Interviewer: A tyrosine on a helix, with both aliphatic and charged neighbours, marks this site on the DUF2383 domain-containing protein from Chondromyces.

The target is: MAIMGNDKTVIDLLNELIELEYEAIEAYEAAVGRVEESRDRARIQGFLGEHLRQVRELCALVRQLGGEPASASDLKQMLKRGKVVIVGLFGDRPVLEAMKVNEAESERLHERIAARPGLPDAVRLVLRKHLATEHRHHDWIVDRLDAGAGLLRL

The starting nanobody is: QVQLQESGGGLVQPGGSLRLSCAASGFTFSIKNMGWFRQAPGKEREFVAASNLEIDLTNYADSVKGRFTISTDNAKNTVYLQMNSLNSGDTAVYYCAAAKRILVIGDNPNEVDYWGQGTQVTVSS

This is the structural model for those sequences.
Amino acid sequence: MAIMGNDKTVIDLLNELIELEYEAIEAYEAAVGRVEESRDRARIQGFLGEHLRQVRELCALVRQLGGEPASASDLKQMLKRGKVVIVGLFGDRPVLEAMKVNEAESERLHERIAARPGLPDAVRLVLRKHLATEHRHHDWIVDRLDAGAGLLRL
Amino acid sequence: QVQLQESGGGLVQPGGSLRLSCAASGFTFSIKNMGWFRQAPGKEREFVAASNLEIDLTNYADSVKGRFTISTDNAKNTVYLQMNSLNSGDTAVYYCAAAKRILVIGDNPNEVDYWGQGTQVTVSS
């Protein structure tokens, strides 16, 4: 992302969040294809579905506010920047670490937007729902990494 | 295995409209993107439009923006291309394209997993 200006609109910030969700979706789709433990893969697939729903909800909010959701051009630029590195990773731990980074970035941006004065109640409600989901995803990833760290303690 | 079947091509006068359809059959749950490419005689196949089936994201070639509209009917596994204000530069064989990855922009033919057989669109007076 380019450096954000001081007077970004709610629509601009929601579109930054949509782009971050695109990064998450890329990470989760790659993770579904690479994570070897079947229970972990199933959980990650569920999380992917939740991120897809979040993008649709954010796009609907942007349209309700009279804006245009992030375009295919914006997605193309995001993919060119190579922000998601999961494709080249081997083993469940590096994949989970990358997913943790993506979830943390999403949490920070949700919190930043939700802290804006004058945010419409409808937007704040959606962001609180999404933030709760992000916390749950992040917590599961952390717990899973901690469980897998046992192999490294030997 | 996925099969794609185009329909709706034909002859139309300049300024006219056509609506192309592409129905997918087989293991269609694997398809995440559908779209259209076209190939005029003596030219390379070029991107026209694509729609992501998971996140309601569309992409258009610059030459068709504002004139063409892609839409989908997921219940029928069908993608449509509404083509308005047609001109002679739109004459081509139109190919339906489908891809399995969620985050595919749709404009790169190397990312296409399945192709239709094509339907001819001819714009002439």

How are its variants judged?

Designer: Every structure is predicted, and every outcome is computed from it rather than measured. Each variant faces the incumbent, the best design so far. Numbering runs sequentially along each chain, without an antibody scheme.

Interviewer: What does E54D+I55T do in the binder's CDR2?

Designer: It scores far below the incumbent. Binder Glu54 lies against target Leu52 and makes a backbone hydrogen bond to Arg56, while Ile55 meets target Tyr22 and Val55. The variant cannot be placed reliably. Shorter, more polar side chains may cover this patch poorly.

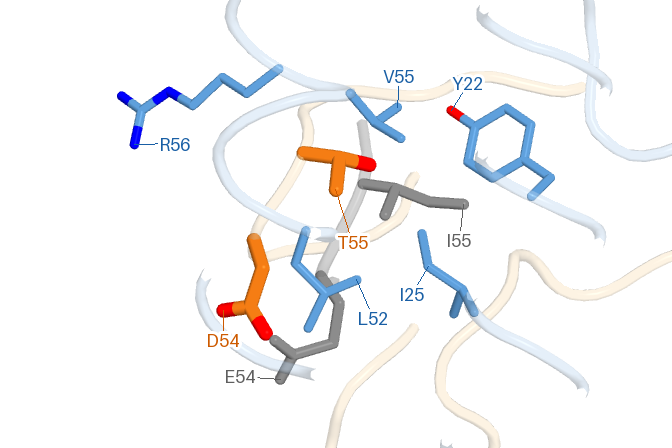
E54D+I55T near target Tyr22, Leu52, Val55 and Arg56, with old side chains gray, new ones orange and target residues blue. Here and below, any dashes link polar atoms that lie close in one sampled model; the description keeps to bonds found in a majority of the models.

Interviewer: And L57Y+N59G?

Designer: Computed binding goes down sharply. Binder Leu57 rests on target Ala72 and Leu75, and Asn59 also touches Ala72. No dependable pose remains. Tyrosine might crowd the surface while glycine removes a contact, but their effects cannot be separated.

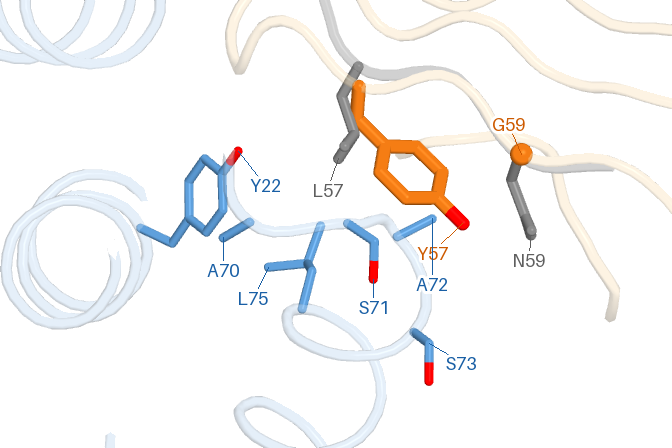
L57Y+N59G, overlaid on the earlier pose, near target Ala72 and Leu75.

Interviewer: How about D56F+L57I?

Designer: That scores below the incumbent. Binder Asp56 forms a salt bridge with target Arg63, which phenylalanine cannot make, and isoleucine changes the branching beside target Leu75. The new contacts are uncertain, so either swap could matter.

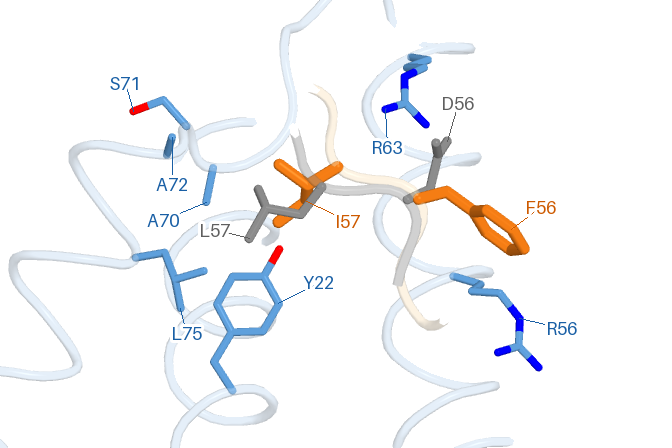
D56F+L57I near target Arg63, Ala72 and Leu75.

Interviewer: What happens with D56Q alone?

Designer: Computed binding goes down, and the placement becomes doubtful. Glutamine can hydrogen-bond but is neutral, suggesting that polarity alone does not replace the negative charge facing target Arg63.

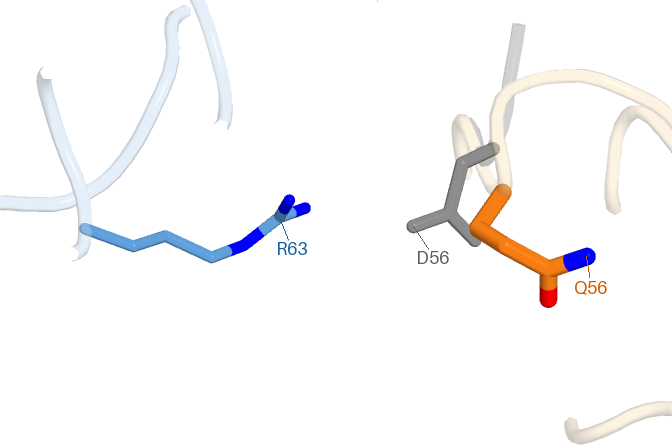
D56Q beside target Arg63.

Interviewer: And D107Y, in CDR3?

Designer: It scores below the incumbent. Binder Asp107 pairs with target Lys76, whereas the tyrosine variant has no trustworthy pose. Losing that salt bridge is a plausible cause.

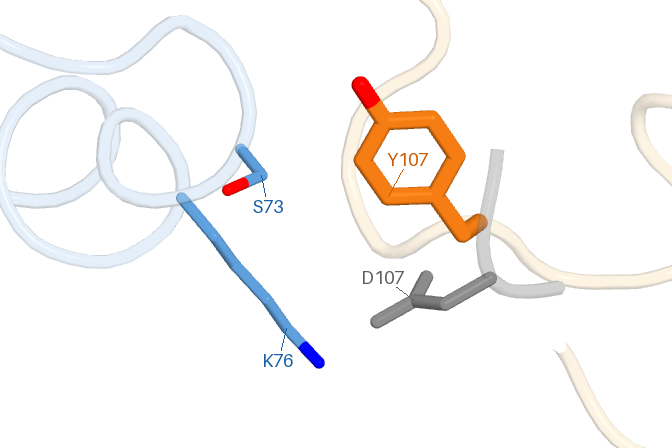
D107Y near target Ser73 and Lys76.

Interviewer: What about E54L+I105L?

Designer: This scores above the incumbent and replaces it, so both swaps carry forward. Binder Leu54 keeps the contact with target Leu52 and the backbone hydrogen bond to Arg56. Binder Leu105 retains isoleucine's partners, target Leu75 and Lys76, and adds Ala72. Binder Ile55 now reaches Leu52 too. Leucine may suit a hydrophobic neighbour better than glutamate does, and its shape may fit better at 105, but neither swap is tested alone.

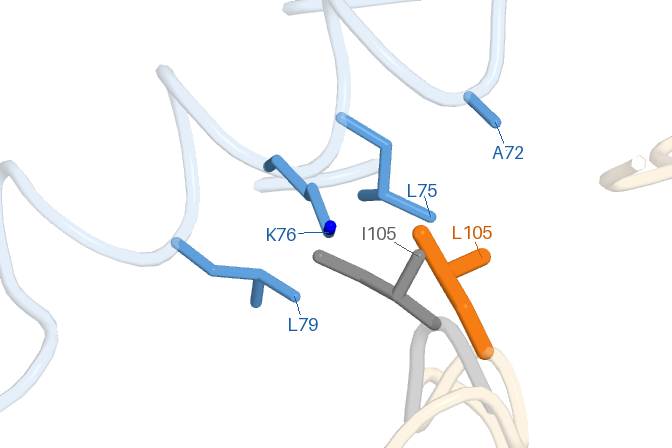
I105L among target Ala72, Leu75, Lys76 and Leu79.

Interviewer: On that background, what does D107G do?

Designer: Computed binding goes far down, with no reliable placement. Glycine removes the carboxylate that pairs with target Lys76 and may also loosen the loop.

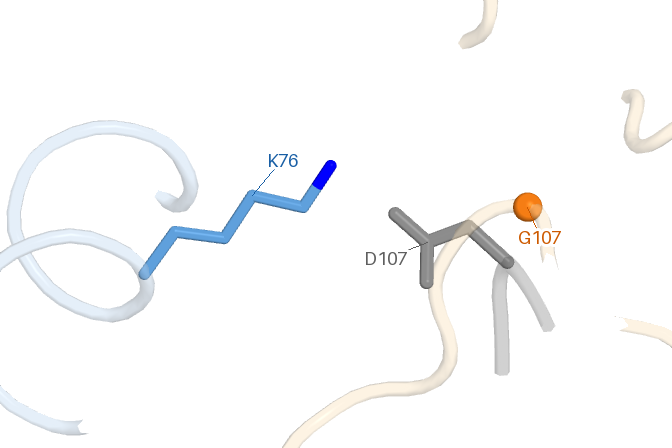
D107G, overlaid on the earlier pose, beside target Lys76.

Interviewer: And D107Y on this incumbent?

Designer: It scores far below. The salt bridge to target Lys76 is again impossible, and the new contacts are unresolved. With both tiny and bulky replacements losing, charge looks like the important property.

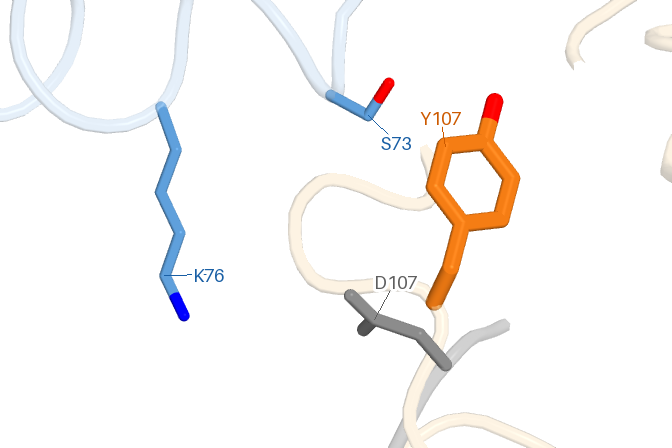
D107Y beside target Ser73 and Lys76.

Interviewer: How does D56N+T58R fare?

Designer: Computed binding goes down steeply. In this incumbent, binder Asp56 touches target Cys59 as well as pairing with Arg63, while binder Thr58 only grazes target Ala72. The variant's pose is unclear. Neutralizing the acid and adding a positive charge nearby could both be unfavorable around Arg63.

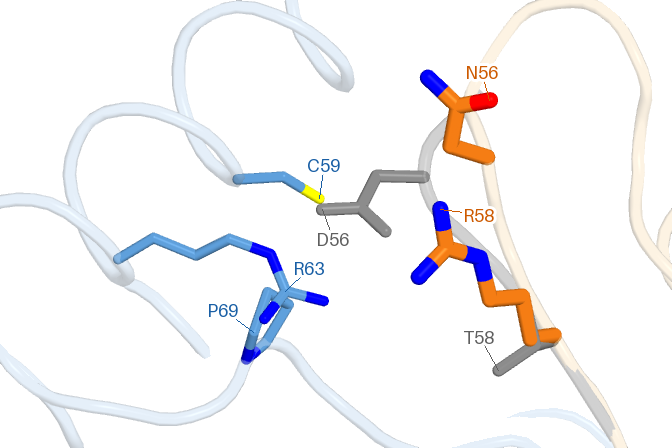
D56N+T58R, overlaid on the earlier pose, near target Cys59, Arg63 and Pro69.

Interviewer: What about L54F?

Designer: The variant scores far below the incumbent. Leucine sits against target Leu52, but phenylalanine yields no convincing arrangement. Hydrophobicity alone seems insufficient: the rigid ring may be too bulky to preserve the backbone hydrogen bond to target Arg56.

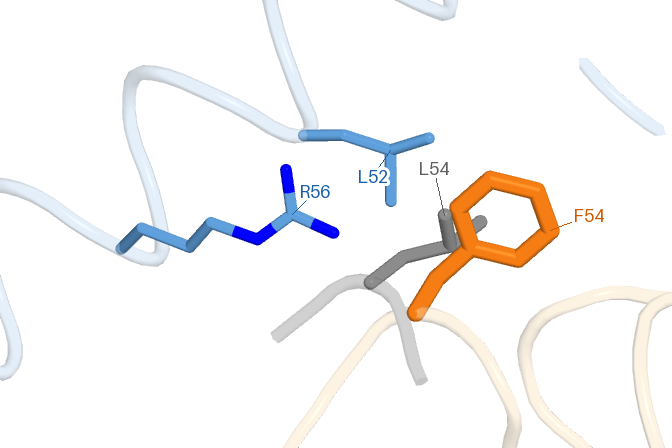
L54F beside target Leu52 and Arg56.

Interviewer: And D56H+L103M?

Designer: Computed binding goes down. Binder His56 loses target Cys59 and Arg63 and merely brushes Arg56. Binder Met103 keeps leucine's partners, target Tyr22, Ile25, Glu26 and Leu75. That points toward position 56 as the cost, without proving methionine harmless.

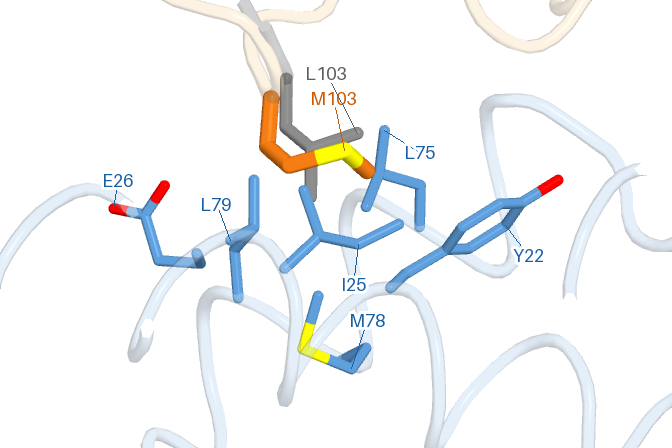
L103M among target Tyr22, Ile25, Glu26 and Leu75.

Interviewer: What does L57F do?

Designer: It scores far below the incumbent. Binder Leu57 leans on target Leu75, and no clear pose survives the swap. Together with the earlier tyrosine variant, this suggests little room for an aromatic ring.

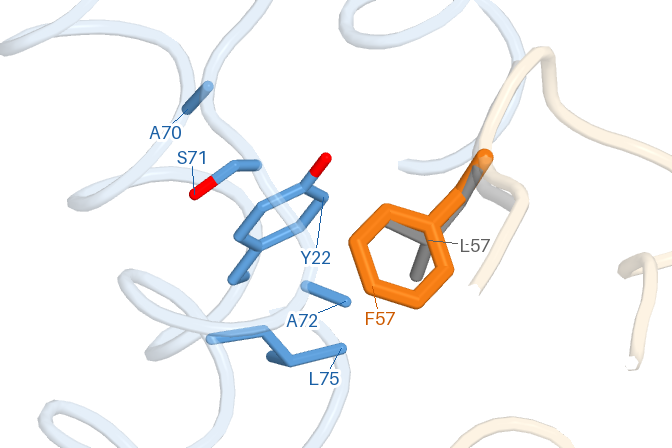
L57F, overlaid on the earlier pose, near target Tyr22, Ala72 and Leu75.

Interviewer: How about L103P?

Designer: Computed binding goes down heavily. Binder Leu103 spans target Tyr22, Ile25, Glu26 and Leu75, while proline's contacts cannot be assigned. Proline reaches less far and restricts the backbone, so it probably disturbs both packing and loop shape.

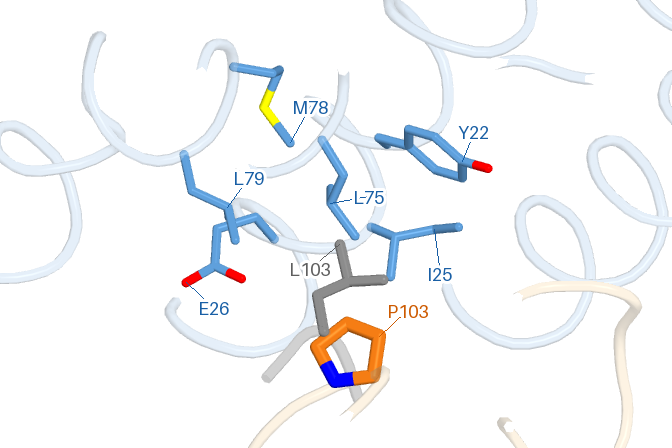
L103P, overlaid on the earlier pose, among target Tyr22, Ile25, Glu26 and Leu75.

Interviewer: And I55M+D56T?

Designer: That pair scores far below the incumbent. Binder Ile55 nestles among target Tyr22, Leu52, Val55 and Arg56, where flexible methionine may fit less snugly. Threonine cannot supply the charge for target Arg63. The pose is uncertain, as is each swap's share.

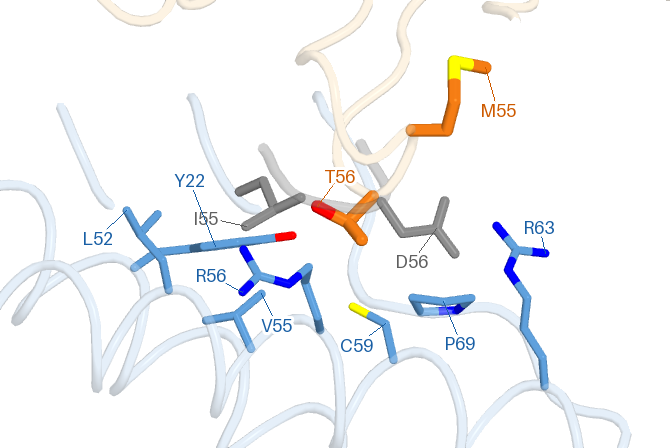
I55M+D56T, overlaid on the earlier pose, near target Tyr22, Val55, Cys59 and Arg63.

Interviewer: What happens with I102H+L103K?

Designer: Computed binding goes far down. Binder Ile102 contacts target Ile25, Glu29, Leu48 and Leu52, with a backbone hydrogen bond to Glu29, and binder Leu103 covers the adjoining patch. No credible placement emerges. Burying polar or charged groups on this largely hydrophobic surface is probably costly, despite the nearby glutamates.

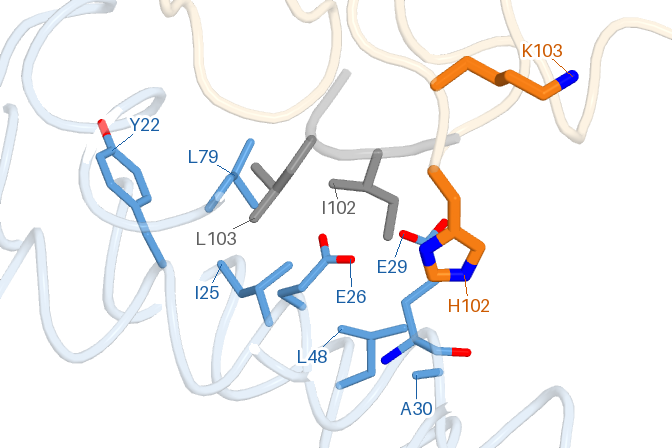
I102H+L103K, overlaid on the earlier pose, near target Tyr22, Ile25, Glu26, Glu29 and Leu48.

Interviewer: And D56W+T58W?

Designer: It scores far below the incumbent, with unresolved contacts. The charge pair with target Arg63 is removed, and two large rings may crowd a stretch that holds small side chains in the incumbent.

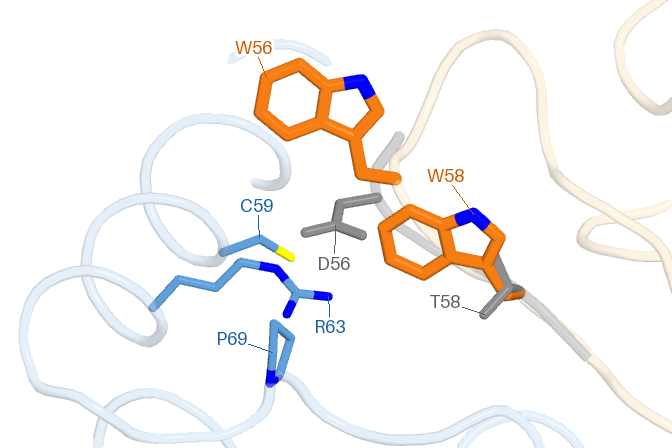
D56W+T58W, overlaid on the earlier pose, near target Cys59, Arg63 and Pro69.

Interviewer: What does G106L do?

Designer: Computed binding goes up, and the swap is kept. Neither glycine nor leucine here touches the target consistently, and binder Ile55 loses its contact with target Leu52, so the contacts do not explain the gain. Leucine might restrain CDR3, but that is conjecture.

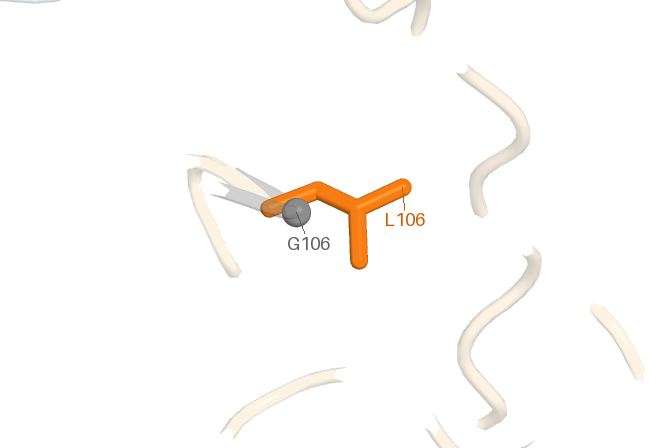
G106L, with no target residue close enough to be drawn.

Interviewer: Which design is best overall?

Designer: The one carrying E54L+I105L+G106L. It scores far above the start, and its predicted interface is moderately confident.

Its sequence is: QVQLQESGGGLVQPGGSLRLSCAASGFTFSIKNMGWFRQAPGKEREFVAASNLLIDLTNYADSVKGRFTISTDNAKNTVYLQMNSLNSGDTAVYYCAAAKRILVLLDNPNEVDYWGQGTQVTVSS

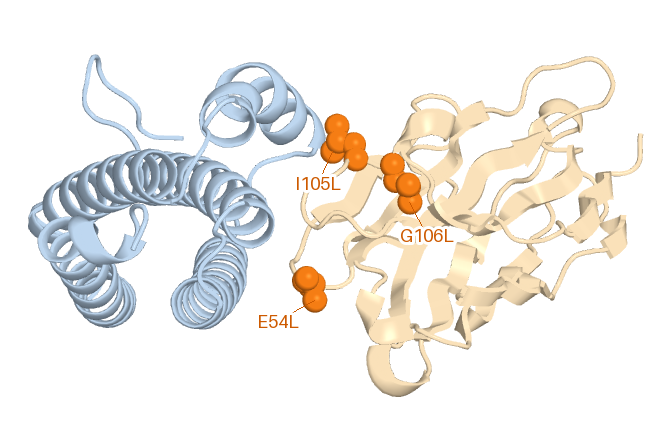
The whole final complex, with the target pale blue, the binder pale orange and the side chains of E54L+I105L+G106L as orange spheres.

Interviewer: So what does this target want from a binder?

Designer: The predictions favor aliphatic packing flanked by salt bridges. In CDR2, Leu54, Ile55 and Leu57 cover target Leu52, Tyr22, Val55, Ala72 and Leu75. In CDR3, Ile102 and Leu103 cover the surface around target Ile25, while Leu105 meets target Ala72, Leu75 and Lys76. Binder positions 54 and 102 add backbone hydrogen bonds, and leucine is favored over glycine at 106.

They also favor aspartate at binder positions 56 and 107, facing target Arg63 and Lys76. Binder Arg101 pairs with target Glu26 but lies near the like-charged Lys83, and no variant tests it. For predicted binding, avoid removing either aspartate, putting aromatic rings at 54 or 57, placing proline at 103, or making 102 and 103 polar together.